# Mutations in a minibinder against the DHX32 ATP-binding domain

The starting design was a helical, 90-residue minibinder that laid its first two helices against the helicase ATP-binding domain of human DHX32, a putative RNA helicase.

Target sequence: MENLLQNQIVIVSGDAKCGKSAQVPQWCAEYCLSIHYQHGGVICTQVHKQTVVQLALRVADEMDVNIGHEVGYVIPFENCCTNETILRYCTDDMLQREMMSNPFLGSYGVIILDDIHERSIATDVLLGLLKDVLLARPELKLIINSSPHLISKLNSYYGNVPVIEVK

Starting binder sequence: SEEYEKKYDKAYQELVDALIKVKRKLTKNLNEEEREEFHKEFFEILEEDGKDPEEIVKRLEELAKEKKINPEIVKELRRPTKRFVKVLNQ

Here is the predicted structure of the unmutated complex.
Amino acid sequence: MENLLQNQIVIVSGDAKCGKSAQVPQWCAEYCLSIHYQHGGVICTQVHKQTVVQLALRVADEMDVNIGHEVGYVIPFENCCTNETILRYCTDDMLQREMMSNPFLGSYGVIILDDIHERSIATDVLLGLLKDVLLARPELKLIINSSPHLISKLNSYYGNVPVIEVK
Amino acid sequence: SEEYEKKYDKAYQELVDALIKVKRKLTKNLNEEEREEFHKEFFEILEEDGKDPEEIVKRLEELAKEKKINPEIVKELRRPTKRFVKVLNQ
């Protein structure tokens, strides 16, 4: 977490099974709490809607909260969040939809792009659009949970950003 | 090789940057509902044709015409696309 204090963008790398998808968003929620949500809460993307729901339920249980309260999720046709929600899991397409209506993503202090495994033009255009948001909002933090083989490309996009390995 | 990877990354980044600029120009005069619909179709094209940059350009020209947007804006993609395709063929 000290890397988020010093850097706007951090790359997290490690084995997919290590529980990063549950633990990293909880660490980011603690960060947002430490600044009294001055810049908003946390949003974490996942590719598959089943994974979104399963992670949200797991994290709500681990944090000892009810789903839809402090921890929630948004998938197509289902929004399980309230105005109390500080940690949202969503599908990639739901984040993209929110960017269209709220181009500066003003409800969030931390964005987590989970499970970046493959180079695609669509993913890289999304990363470029987020780069513009980050320039406009210096307080906004971005965490990229990436496969090791994409780290050099991500560093090329964002400059030499810190890489944290998680077991 | 390392030299090839540097050429690839440069040409690829120029294509990505051009796509972002073109998207902004194509959506500049659209209302909020039109921008949301265009954004959805734009990313559908990138996801479906992401391995074929020349097809992306063709489909974006068609999309611009369908939405009654000046398709000449899409011509800005031709040079970055040609450069990237040239690198792919090395």

On binder helix 1, Tyr12 hydrogen-bonded to target Ser120 and Asp124, while Val16, Leu19 and Ile20 gathered around target Val125. Binder Asp9 and Arg24 formed flanking salt bridges with target Arg119 and Asp132. On helix 2, Phe43 and Leu46 covered a nonpolar patch around target Ala122 and Val125, and Glu36 and His39 rested on target Met100. All structures and binding outcomes were computational predictions, and none was measured.

## R24N and H39F

These mutations replaced binder Arg24, paired with target Asp132, and His39, lying against target Met100. The result was a large predicted loss. The binder could not be placed reliably, leaving the cause unresolved.

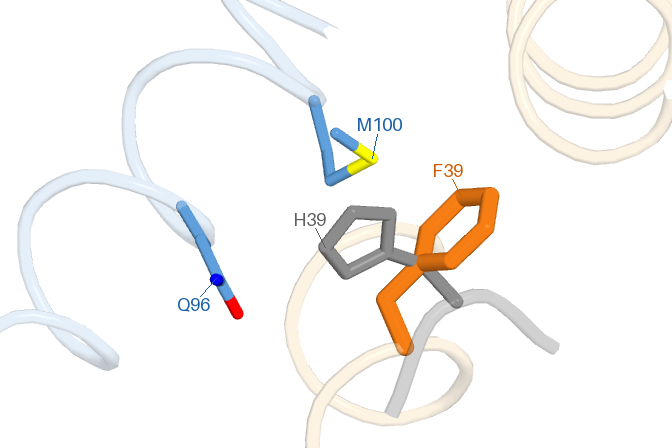
H39F is shown near Gln96 and Met100, with the old side chain gray, the new one orange and target residues blue. Throughout, dashed lines are the polar contacts of just the one model drawn; only those that persist from model to model count as bonds in the text.

## E47N

Binder Glu47, which grazed target Ala122, became a shorter, neutral asparagine. The mutation was expected to reduce affinity. The resulting pose was uncertain, and the marginal original contact offered no explanation.

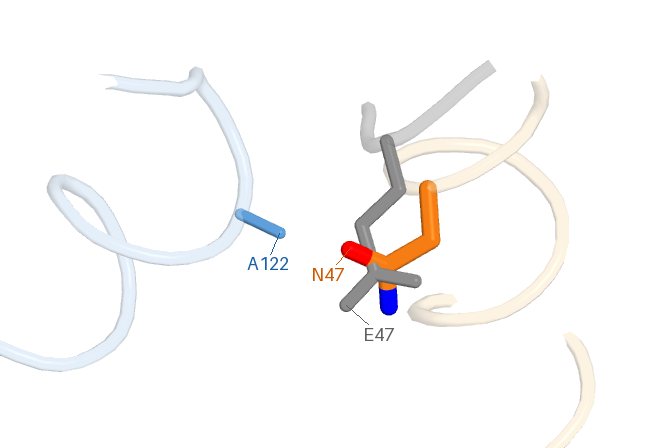
E47N is shown with target Ala122.

## K40L

Leucine replaced binder Lys40, a helix 2 residue at the edge of target Met100. This was computed to be unfavorable, and no dependable pose emerged to show why.

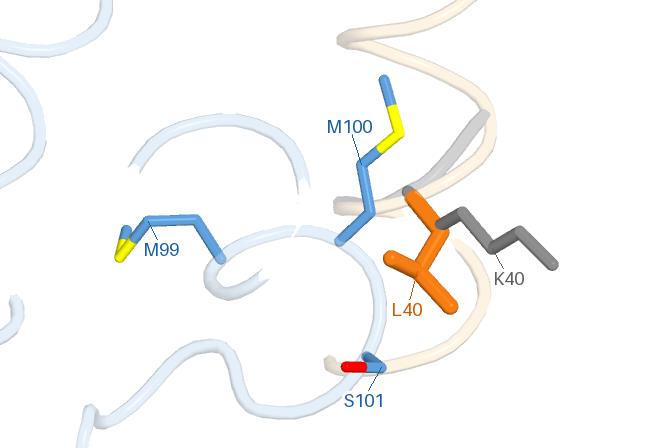
K40L is shown near target Met99, Met100 and Ser101, with the old binder overlaid on the new pose.

## E36I, K40D and K67F

Binder Glu36 rested on target Met100, Lys40 only brushed it, and Lys67 on helix 3 had no stable target contact. Mutating all three was expected to enhance affinity, and this variant became the running best.

Ile36 now lay against target Arg97 and Asp40 formed a salt bridge with it, while Phe67 stayed off the interface. Binder Glu32 and His39 gained hydrogen bonds to target Ser101 and Gln96, respectively. Complementing both the hydrocarbon stem and the charge of Arg97 plausibly helped, although no mutation was isolated.

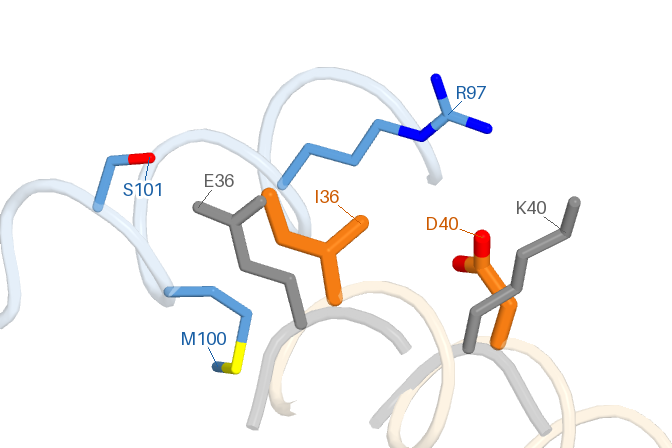
E36I and K40D are shown with target Arg97, Met100 and Ser101.

## E41A

Binder Glu41, on helix 2 without a lasting target contact, was trimmed to alanine. This gave a predicted loss against the running best. Ala41 did not engage the target either, so contacts did not explain the result.

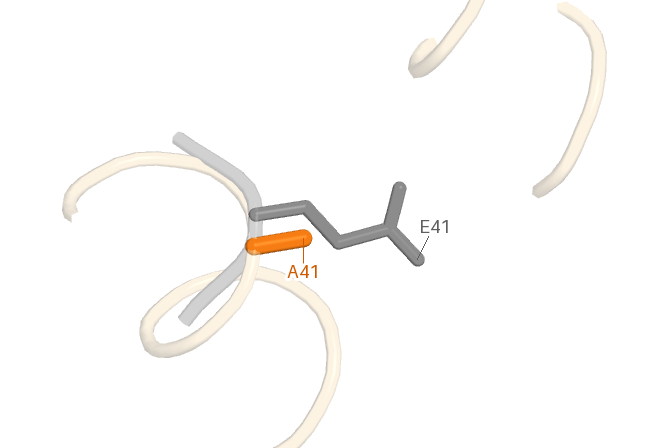
E41A is shown with no target residue close enough to draw.

## L46V

Binder Leu46, which spanned target Ile121, Ala122 and Val125, was shortened to valine. The mutation was computed to be strongly unfavorable. Val46 no longer reached Val125, and binder Leu19 and Phe43 lost it too, suggesting that the smaller side chain disturbed the wider hydrophobic cluster.

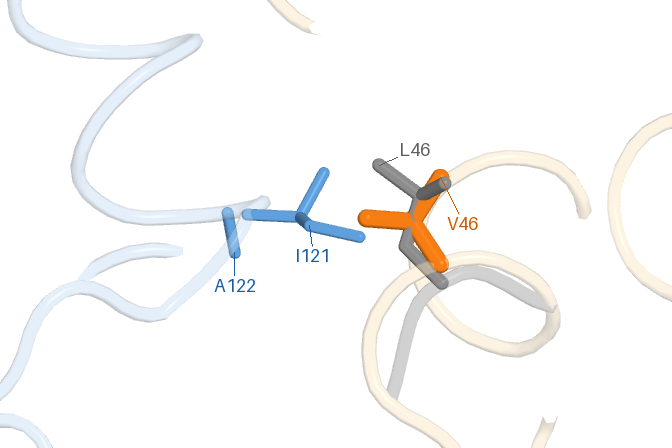
L46V is shown with target Ile121 and Ala122, the old binder overlaid on the new pose.

## R35L and F43I

Binder Arg35 had hydrogen-bonded to the backbone of target Met100, and Phe43 had covered target Ala122, Val125, Leu126 and Leu129. Replacing both was expected to reduce affinity sharply. No reliable pose was found; losing the hydrogen bond, the broad aromatic surface or both could have been responsible.

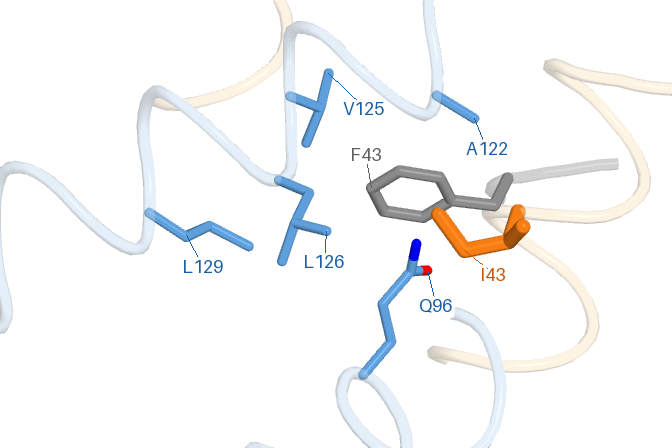
F43I is shown among target Gln96, Ala122, Val125, Leu126 and Leu129.

## I36W and H39T

This variant enlarged binder Ile36, beside target Arg97, and shrank His39, which touched target Met100 and hydrogen-bonded to Gln96. A large predicted loss followed. Trp36 hydrogen-bonded to the Arg97 backbone and to target Ser101, but Thr39 kept only Met100, and binder Glu32 lost Ser101. The new contacts apparently did not compensate for those they displaced.

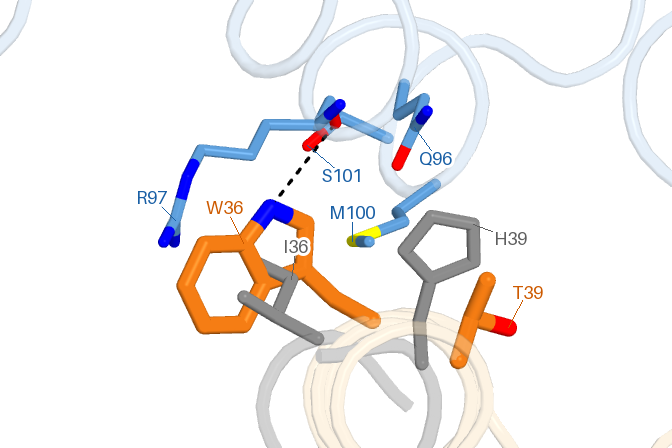
I36W and H39T are shown with target Gln96, Arg97, Met100 and Ser101.

## I20V

Binder Ile20, seated on target Val125 and Gly128, was shortened by one carbon. The mutation was computed to be favorable and was carried forward. Val20 kept the same partners, so the contacts gave no clear reason; a smaller side chain may have fitted more easily against the backbone at Gly128.

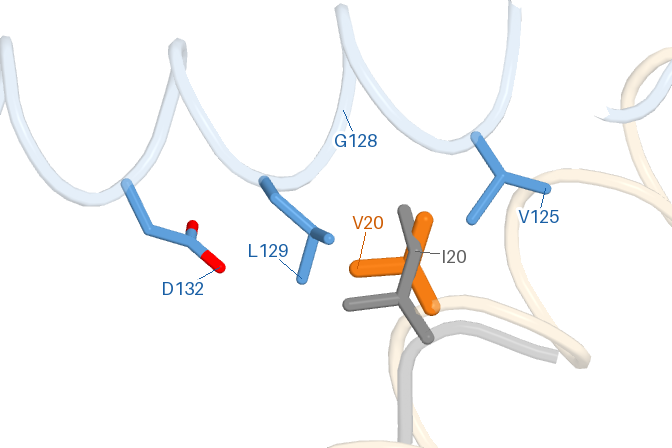
I20V is shown with target Val125, Gly128, Leu129 and Asp132.

## Q13I and G50L

Binder Gln13 lay against target Tyr157, and the loop residue Gly50 skimmed target Ile121. Placing hydrophobic side chains at both produced a large predicted loss. Ile13 retained Tyr157 and Leu50 met Ile121, but polar links from binder Asp9, Tyr12 and Glu32 were lost. Replacing the flexible glycine may have shifted the binder, though the two effects were not separated.

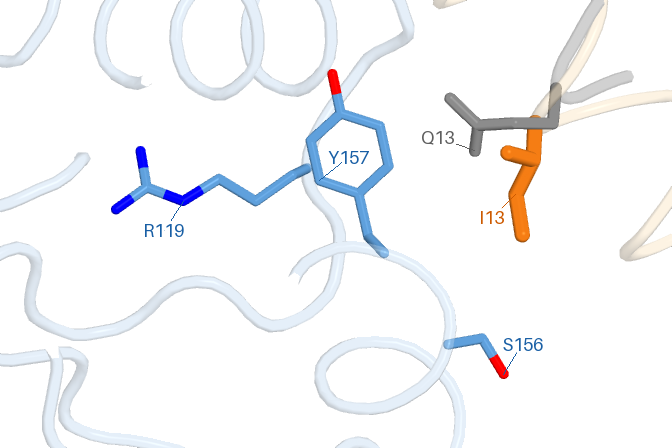
Q13I is shown with target Arg119, Ser156 and Tyr157.

## I36E, H39L and V85Q

Binder Ile36 touched target Arg97 and Met100, His39 engaged target Gln96 and Met100, and Val85 on helix 4 had no regular target partner. The combined mutations were computed to be strongly unfavorable. The pose was uncertain, so leucine's inability to replace the His39 hydrogen bond remained only one possible cause.

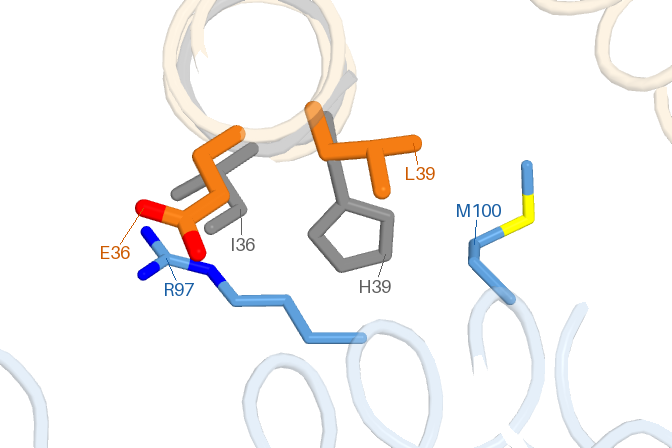
H39L and I36E are shown with target Arg97 and Met100, the old binder overlaid on the new pose.

## E32K, I36K and K68G

Lysines replaced binder Glu32, hydrogen-bonded to target Ser101, and Ile36, against target Arg97 and Met100; Lys68, in a binder loop outside the interface, became glycine. The variant was expected to reduce affinity greatly. Lys32 touched Ser101 without the hydrogen bond, Lys36 made only glancing contacts, and binder Arg35 lost its bond to Met100. Added positive charge near Arg97 may have loosened this end of the interface.

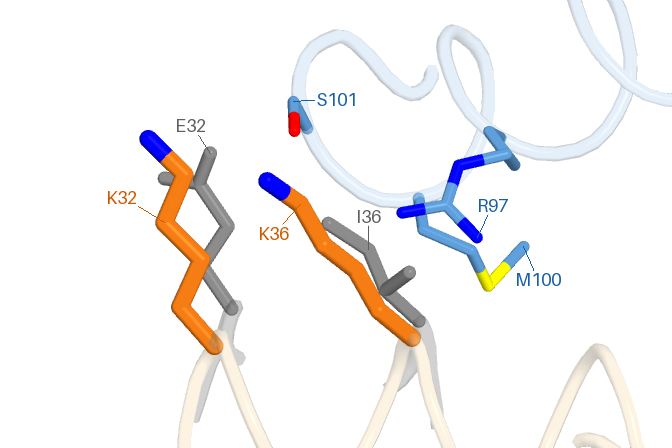
I36K and E32K are shown with target Arg97, Met100 and Ser101.

## V20I and R24D

Binder Val20, on target Val125 and Gly128, reverted to isoleucine, and Arg24, paired with target Asp132, became aspartate. The predicted loss was large. Ile20 kept the same partners, whereas Asp24 disengaged. Repulsion from Asp132 probably compounded the cost of undoing I20V.

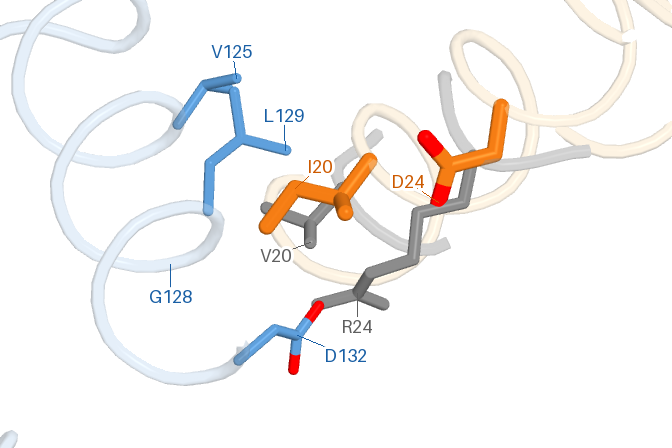
V20I and R24D are shown with target Val125, Gly128, Leu129 and Asp132.

## Y12H and T27I

Binder Tyr12 hydrogen-bonded to target Asp124 and the backbone of Ser120 and Ile121, while Thr27 had no persistent target contact. Mutating both gave a predicted gain and a new running best.

His12 simply rested on Ile121, and binder His39 lost its bond to target Gln96. However, binder Ile27 and Lys23 now met target Met100, Val16 reached Ile121, and Val20 reached target Leu129. Broader nonpolar packing may have outweighed the lost hydrogen bonds, but neither mutation could be credited alone.

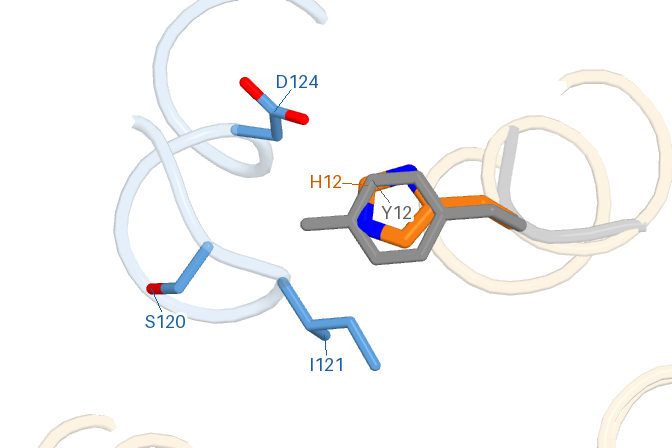
Y12H is shown with target Ser120, Ile121 and Asp124, the old binder overlaid on the new pose.

## K23F and E54A

Binder Lys23, against target Met100, became phenylalanine, and Glu54, off the interface on helix 3, became alanine. The pair was computed to be unfavorable. Phe23 touched target Met100 and Leu129, but binder Ile27 and Val20 lost those respective partners, suggesting that the ring competed with its neighbors.

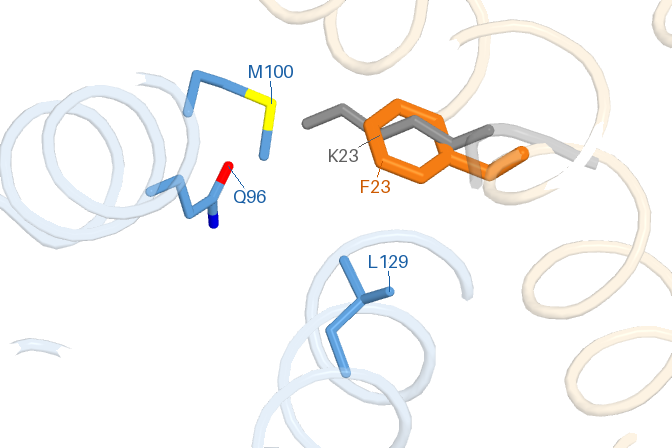
K23F is shown with target Gln96, Met100 and Leu129.

## R24I

Isoleucine replaced binder Arg24, which paired with target Asp132 and hydrogen-bonded to the backbone of Gly128 and Leu129. Predicted affinity was essentially unchanged, and the running best kept arginine. Ile24 retained only nonpolar contact with Leu129. The salt bridge thus seemed dispensable, perhaps offset by new hydrogen bonds from binder Gln13 and Lys23.

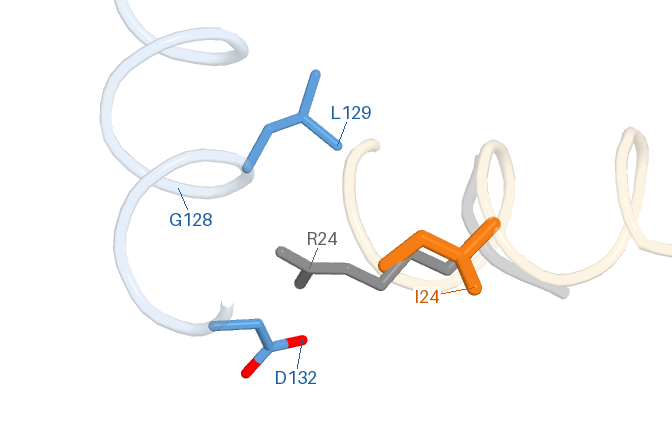
R24I is shown with target Gly128, Leu129 and Asp132.

## H12Y and I36E

Binder His12, on target Ile121, and Ile36, on target Arg97, returned to their starting identities. This was expected to reduce affinity. Tyr12 regained a hydrogen bond to target Asp124 and Glu36 formed a salt bridge with Arg97, while binder Glu32 lost its bond to target Ser101. The new polar contacts may not have repaid the cost of shedding water.

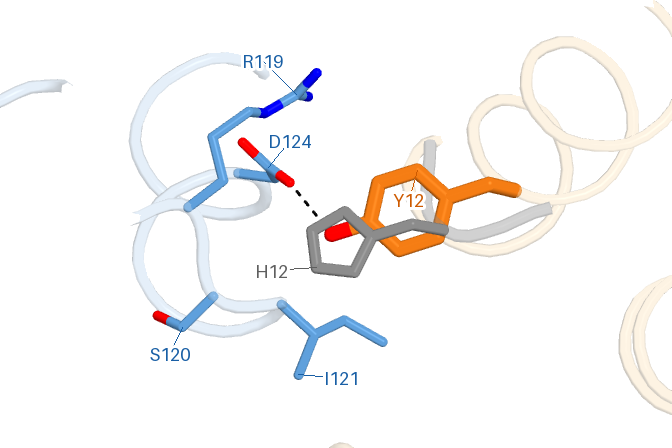
H12Y is shown with target Arg119, Ser120, Ile121 and Asp124.

## The final design and the target's preferences

The best design overall arose from the Y12H and T27I variant and also carried I20V, E36I, K40D and K67F. It showed a large predicted gain over the start, with a confidently modelled interface.

Final binder sequence: SEEYEKKYDKAHQELVDALVKVKRKLIKNLNEEERIEFHDEFFEILEEDGKDPEEIVKRLEELAKEFKINPEIVKELRRPTKRFVKVLNQ

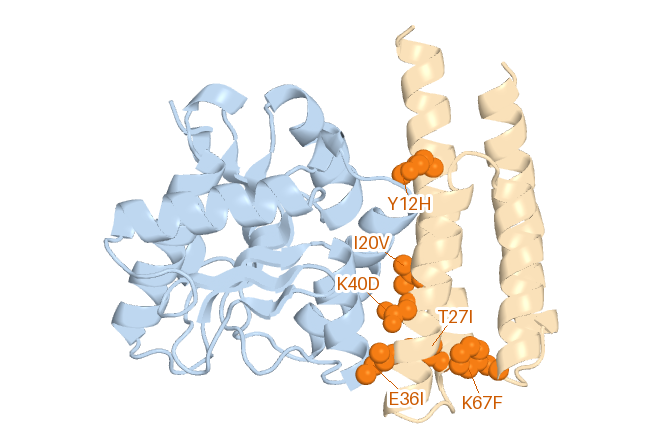
The final complex is shown with the target pale blue, the binder pale orange and side chains that differ from the start as orange spheres.

The predictions favored nonpolar coverage of the target helix from Ile121 to Leu129, using compact valines at binder positions 16 and 20, phenylalanine at 43 and leucine at 46. Size mattered locally: valine improved on isoleucine at 20 but fell far short of leucine at 46. His12 on target Ile121 and Ile27 on target Met100 were favored as a pair. Binder position 24 accepted arginine or isoleucine.

Along target Asp93 to Ser101, the predictions favored mixed chemistry: nonpolar Ile36 and acidic Asp40 on the binder facing target Arg97, with hydrogen bonds from binder Glu32, Arg35 and His39. On the less certain evidence of combined mutations, they argued against positive charge beside target Arg97, negative charge facing target Asp132, bulky aromatics at binder positions 23 and 36, and replacement of binder His39 or Phe43.